# Side-chain replacements in a minibinder against an Alphaproteobacteria thioredoxin domain-containing protein

Target, a thioredoxin domain-containing protein from Alphaproteobacteria: MPGPRHFLTVLSLALALPLGARAESASSLQSAFPRVDVKTGTAPIPFDDSAFARSQAEGLAVVVETYAPWCLSCRIQSPILERLRSQEQFRNIVILRIGEKTPNAVWKRFKLHGYGTLVVFKGTSEVARGAPTNEAALFELLRSAT

Starting binder: EALERFIRQFPSGTLESDRELSRLIRFYQRRSDLLHYQFRAVDEQGEGDSDEVRRYFLEREKALNQRRIRLFLAYLRRQQ

Predicted structure:
């Protein structure tokens, strides 16, 4: 009787993926998303009016964030938000990212005046906003949408 | 590139336990908060088209951040 030969074949195919190629792909993912995906558990998605509307229609909690790679407060917030969103209570939260190339009309729509700002929506209602950089305050912002 | 490595070296919580780094972060936040407050104040006054106003304030925030990133990188190199 042959052993679990099939299960080893599957593992060797998965291990053949080059680690370096994945790293290079990850560095360009922010600008190269092929389509707006509003599913939970994803990295922040570039803001798009249709992504915002679809996320709300699907019953997802939405956080609109202002972000730039040079924004130090943003860079402090990102790993904290990633860790918090891995918790079960926050897995239905989508982050839509507003950046340097986002049209001014979007900045005006959300009354945004700087980077590192988070605007939290529960359904279609804004329930909180702020620009904190500590985990306890970020936790409370996310909790307001749940 | 160097900024990306800097961020990967700051797991959550490390920034709050490093007293000197926390002071640098708070100083930066106060300067950024002032810019955000000034921009909001101008916007609430209804002054003109906000494209030019937004560019003015956001470019100043960018310049502030870029100077602070250099200082943070220098601080981290001294800690090695």
């Amino acid at each position: 009787m042959p052993g679990p030969r099939h299960f080893l074949t599957v593992l060797s195919l998965a291990l053949a993926l080059p680690l370096g190629a994945r790293a290079e792909s990850a560095s360009s993912l922010q600008s190269a998303f092929p389509r707006v995906d509003v599913k939970t558990g994803t990295a922040p998605i570039p803001f798009d009016d249709s992504a915002f509307a679809r996320s709300q229609a699907e019953g997802l909690a939405v956080v609109v964030e202002t972000y730039a790679p040079w924004c130090l407060s943003c860079r402090i917030q990102s790993p904290i938000l990633e860790r918090l969103r891995s918790q079960e209570q926050f897995r239905n939260i989508v982050i839509l990212r507003i950046g340097e190339k986002t049209p001014n009309a979007v900045w005006k729509r959300f009354k945004l005046h700087g980077y590192g700002t988070l605007v939290v929506f529960k359904g279609t209602s804004e329930v909180a906003r702020g620009a904190p950089t500590n985990e306890a305050a970020l936790f409370e912002l996310l909790r307001s949408a749940t | 590139e160097a900024l990306e490595r800097f961020i990967r070296q700051f797991p959550s919580g490390t920034l709050e336990s490093d007293r000197e780094l926390s002071r640098l972060i708070r100083f930066y936040q106060r300067r950024s908060d002032l810019l955000h407050y000034q921009f909001r104040a101008v916007d609430e006054q209804g002054e003109g088209d906000s494209d030019e106003v937004r560019r003015y304030f956001l470019e100043r925030e960018k310049a502030l951040n870029q100077r602070r990133i250099r200082l943070f990188l220098a601080y981290l190199r001294r800690q090695q």

All structures and binding effects here were computed, and none was measured.

## Lys62 to Met

Binder Lys62, in helix 3, packed against target Trp70 and formed a salt bridge with target Glu100. Replacing it with Met was predicted to reduce affinity sharply. No reliable binding pose emerged. Met is similarly long but uncharged, so losing the salt bridge may have been responsible.

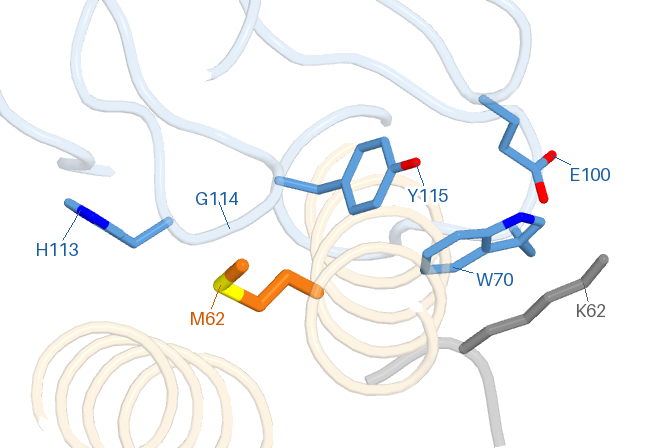
Lys62 to Met on the parent's pose near target Trp70 and Glu100, with the old side chain gray, the new one orange and target residues blue. In every panel, a dashed line is a polar contact in that particular model; the text counts only contacts that most of the models share.

## Ile69 to Lys

Further along helix 3, binder Ile69 also rested on target Trp70. With Lys here, the prediction was that binding should weaken greatly. The design could not be placed with confidence, probably because a flexible, charged side chain covered the indole ring poorly.

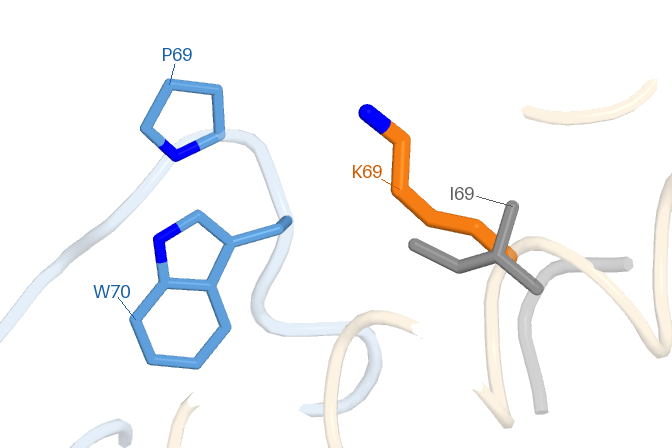
Ile69 to Lys, laid onto the parent's pose beside target Pro69 and Trp70.

## Ile7 to Gln

Binder Ile7, in helix 1, only grazed target Arg75. For the Gln design, computed binding was on a par with the parent sequence, which was retained. Gln packed on Arg75 in a shifted pose, where binder Arg68 reached target Leu72 while binder Tyr28 and Phe72 left it. The gains and losses may have cancelled.

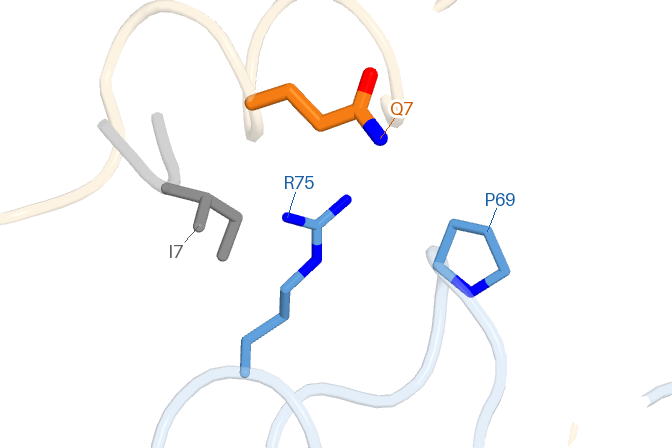
Ile7 to Gln near target Pro69 and Arg75, with the parent laid onto the new pose.

## Ser12 to Tyr

Binder Ser12 sat in the loop after helix 1, just brushing target Glu135. The predicted effect of Tyr was neutral, and it was not kept. The ring only skimmed target Ile76 and Thr133, apparently burying too little surface to help. As the pose moved, some contacts formed, including a hydrogen bond from binder Gln29 to target Ser73, while packing on target Leu72 and Ile76 was partly lost.

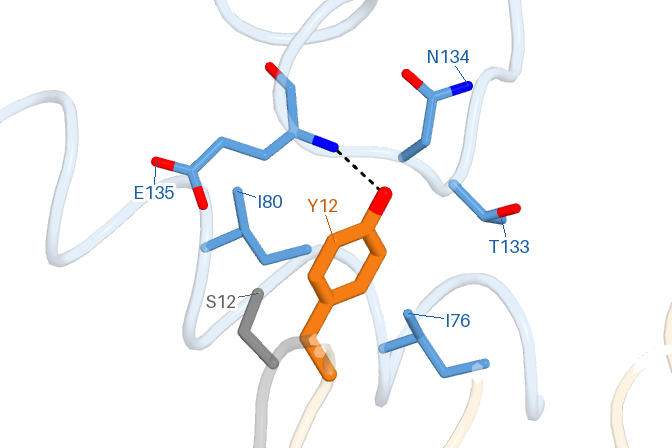
Ser12 to Tyr near target Ile76, Thr133 and Glu135, with the parent laid onto the new pose.

## Leu58 to Ile

Binder Leu58, in helix 3, lay against target Trp107 and Tyr115. Introducing Ile left predicted affinity about the same, so Leu stayed. Ile held both contacts and added target Trp70, suggesting that either aliphatic shape suited this aromatic patch. The pose shifted and binder Lys62 lost its salt bridge, so that bridge was apparently dispensable in some arrangements.

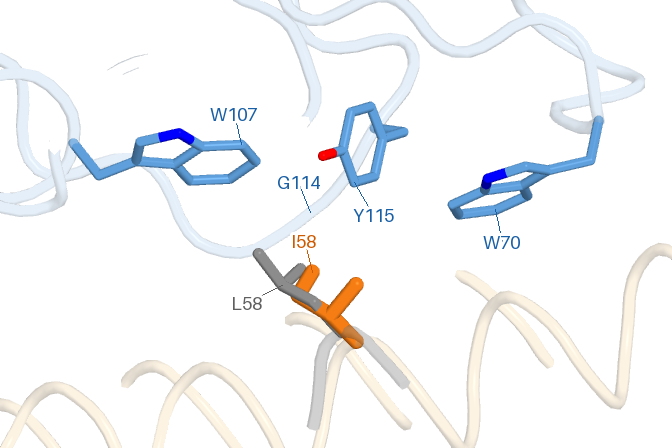
Leu58 to Ile among target Trp70, Trp107, Gly114 and Tyr115.

## Leu21 to Phe

Binder Leu21, in helix 2, had no consistent contact with the target. Its replacement with Phe was predicted to be strongly affinity-enhancing, and this design became the parent sequence.

The larger ring packed on target Ile76, probably bridging a hydrophobic gap that Leu could not span. Binder Ile7 also gained target Ile80, and binder Gly13 and Glu16 made hydrogen bonds with target Glu135, although binder Phe72 left target Leu72.

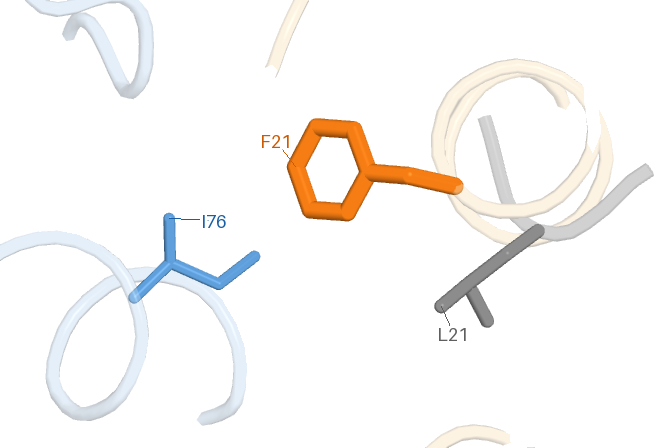
Leu21 to Phe beside target Ile76.

## Leu3 to His

Near the start of helix 1, binder Leu3 packed on target Arg75. With His in its place, modelled binding weakened considerably. His made no lasting contact, and in the shifted pose binder Glu4 lost target Arg75 and Pro79. New contacts from binder Asp49 and Asp51 to target Lys108 did not compensate. Leu had probably anchored the helix against the arginine's aliphatic stem.

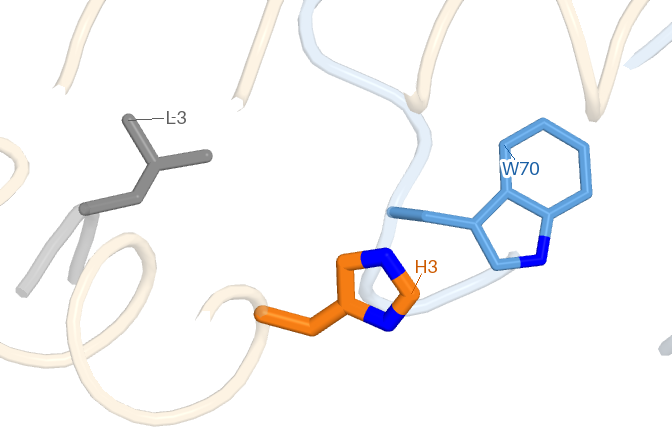
Leu3 to His with target Trp70, the parent laid onto the new pose.

## Glu61 to Met

Binder Glu61, in helix 3, packed on target Gly114 and Tyr115 and hydrogen-bonded to the Tyr115 backbone. For the Met design, the prediction was a large loss relative to the parent sequence. Met only grazed target Trp70, His113 and Gly114, and the pose moved, taking helix 1 off target Pro79 and Ile80. The likely cause was the missing carboxylate, a good acceptor for a backbone NH.

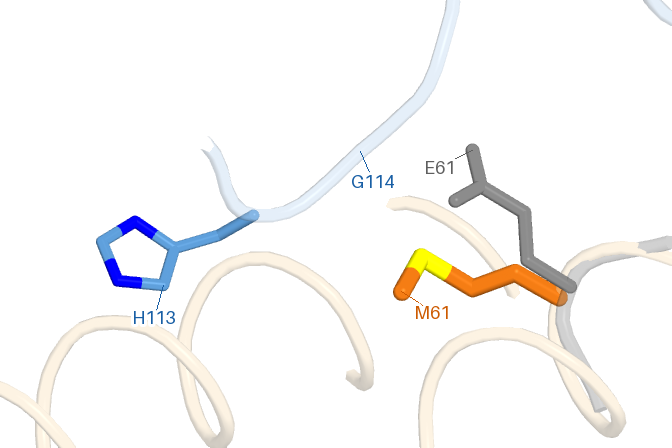
Glu61 to Met near target His113 and Gly114, with the parent laid onto the new pose.

## Glu4 to His

Binder Glu4, in helix 1, packed on target Arg75 and Pro79 and formed a salt bridge with the arginine. The computed effect of His was neutral, leaving the parent sequence in place. His kept only Pro79, while binder Arg8 lost that proline and binder Ile25 lost target Leu72. The salt bridge seemed to contribute little, perhaps because water competed for both charges.

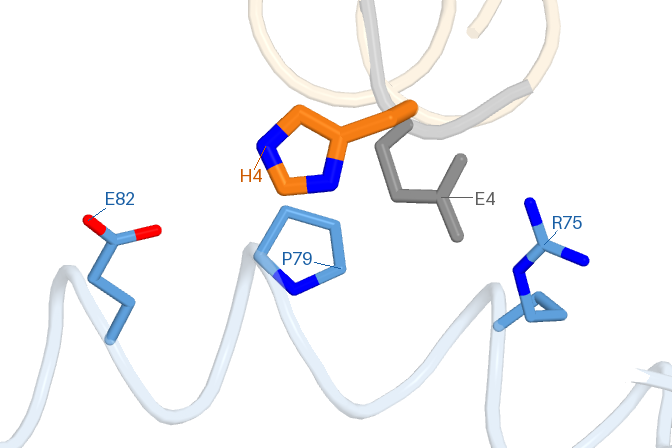
Glu4 to His near target Arg75, Pro79 and Glu82.

## Glu61 to Lys

This design returned to binder Glu61, the hydrogen-bond partner of the target Tyr115 backbone. Introducing Lys lowered predicted affinity substantially. No dependable pose was found. Lys reverses the charge and, like Met, lacks a good acceptor, so both results pointed to a need for the carboxylate's hydrogen bond.

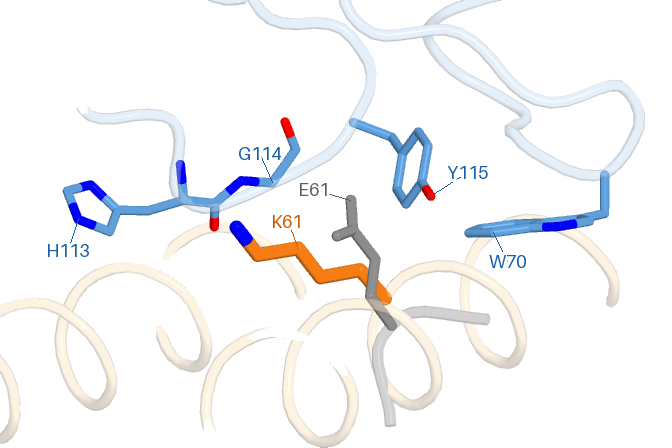
Glu61 to Lys, laid onto the parent's pose near target Trp70, His113, Gly114 and Tyr115.

## Phe21 to Asp

Binder Phe21 rested on target Ile76. Its replacement with Asp was predicted to be strongly affinity-reducing. Asp made no stable contact, and helix 1 lost packing on target Pro79 and Ile80, with binder Ile7 taking over from Leu3 at target Arg75. A short, charged side chain presumably could not replace the ring's nonpolar surface.

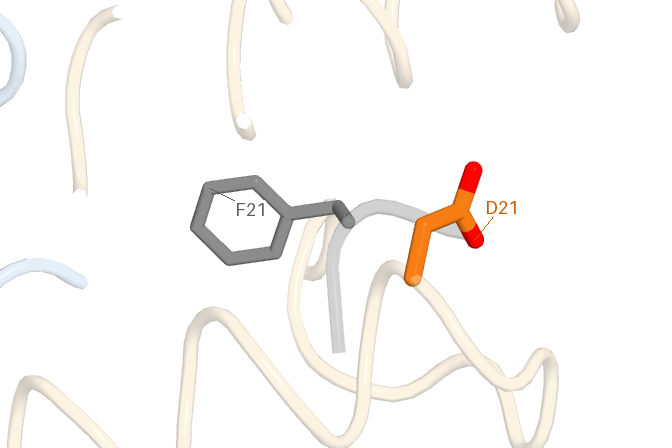
Phe21 to Asp, with the parent laid onto the new pose and no target residue near enough to draw.

## Leu73 to Glu

Binder Leu73, late in helix 3, made no regular contact with the target. With Glu there, binding was expected to strengthen, and the design became the parent sequence, carrying Phe21 with it.

Glu made no steady contact either. Binder Phe72 regained target Leu72 while binder Ile25 lost it, which did not clearly explain the gain. A longer-range attraction to target Arg75 was possible, but no salt bridge appeared.

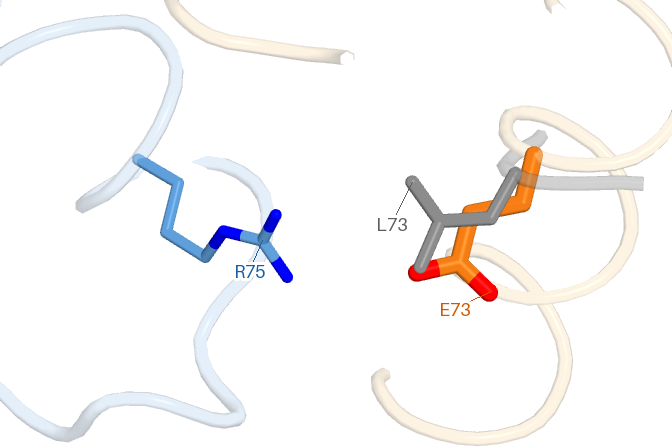
Leu73 to Glu with target Arg75.

## Phe39 to Ile

Binder Phe39, in helix 2, packed against target His113. Computed binding for the Ile design fell far below that of the parent sequence. No convincing pose remained. Ile is also hydrophobic, so the histidine probably needed the reach or flat face of an aromatic ring.

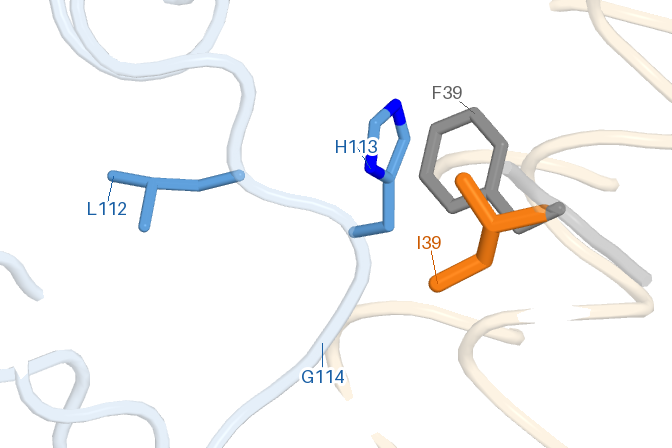
Phe39 to Ile, laid onto the parent's pose near target Leu112, His113 and Gly114.

## Phe21 to Ser

Binder Phe21, still packed on target Ile76, was next replaced with Ser. The predicted effect was a large reduction in binding. Ser did not engage the target, and helix 1 again lost packing on target Pro79 and Ile80. Since Leu, Asp and Ser all missed Ile76, a large nonpolar side chain seemed necessary, and merely avoiding charge was not enough.

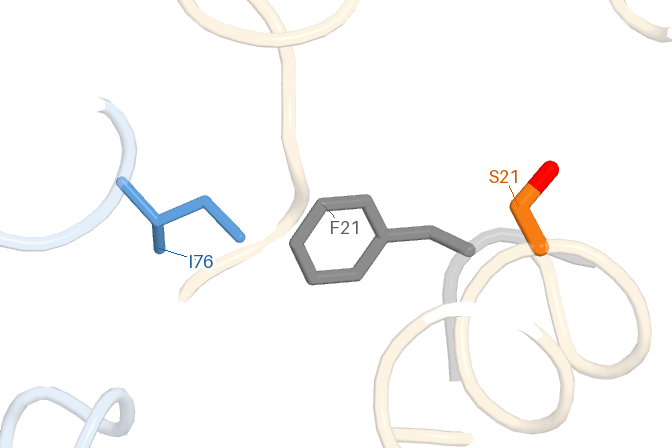
Phe21 to Ser beside target Ile76.

## Ser22 to Arg

Binder Ser22, in helix 2, had no persistent target contact. Introducing Arg lowered predicted affinity, and Ser was retained. Arg found no partner, but the hydrogen bonds from binder Gly13 to target Glu135 and from binder Gln29 to target Thr133 disappeared. Its bulk may have disturbed the neighboring loop, though the contacts did not establish this.

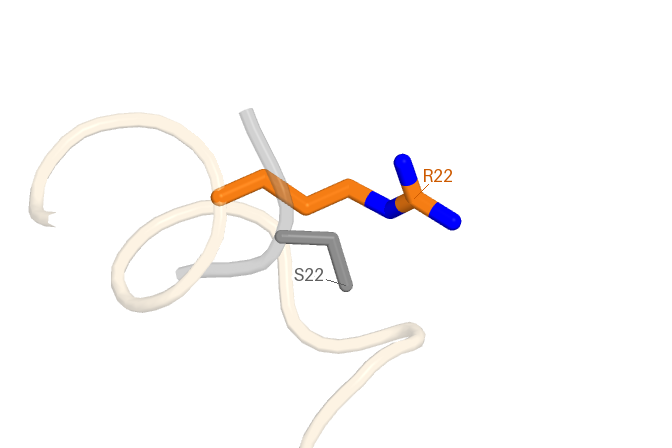
Ser22 to Arg, with no target residue near enough to draw.

## Ile25 to Val

Binder Ile25, one helical turn from Phe21, also packed on target Ile76. Replacing it with Val was predicted to reduce affinity markedly. Val lost that contact, the pose shifted, and binder Leu3 and Glu4 came off target Arg75. Being one carbon smaller apparently left Val short of Ile76.

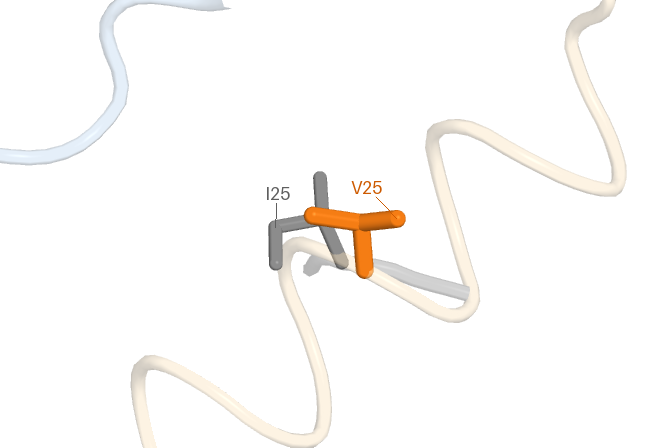
Ile25 to Val, with the parent laid onto the new pose and no target residue near enough to draw.

## The resulting binder

The best design combined Leu21 to Phe with Leu73 to Glu. It had a confidently modelled interface and was predicted to bind far better than the starting binder.

Final sequence: EALERFIRQFPSGTLESDREFSRLIRFYQRRSDLLHYQFRAVDEQGEGDSDEVRRYFLEREKALNQRRIRLFEAYLRRQQ

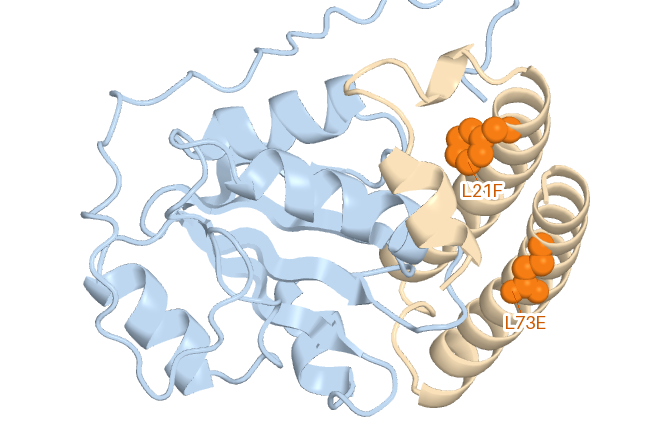
The whole final complex, with the target pale blue, the binder pale orange and the replaced side chains as orange spheres.

## What the predictions favored against this target

The predictions favored close hydrophobic packing on target Ile76, using a large ring at binder position 21 and the full reach of Ile at 25. They also favored Leu at binder position 3 against target Arg75, an aromatic residue at 39 against target His113, and a nonpolar residue at 69 against target Trp70. At binder position 58, either Leu or Ile suited target Trp107 and Tyr115.

Among polar residues, the predictions favored binder Glu61 as an acceptor for the target Tyr115 backbone, and binder Lys62 over Met beside target Trp70 and Glu100. Glu was preferred to Leu at binder position 73 for unclear reasons, while positions 4, 7 and 12 tolerated the replacements tried.

The changes to avoid, by these predictions, were shrinking the side chains on target Ile76, putting polar residues at the hydrophobic anchors, removing the carboxylate at binder position 61, and placing Arg at 22.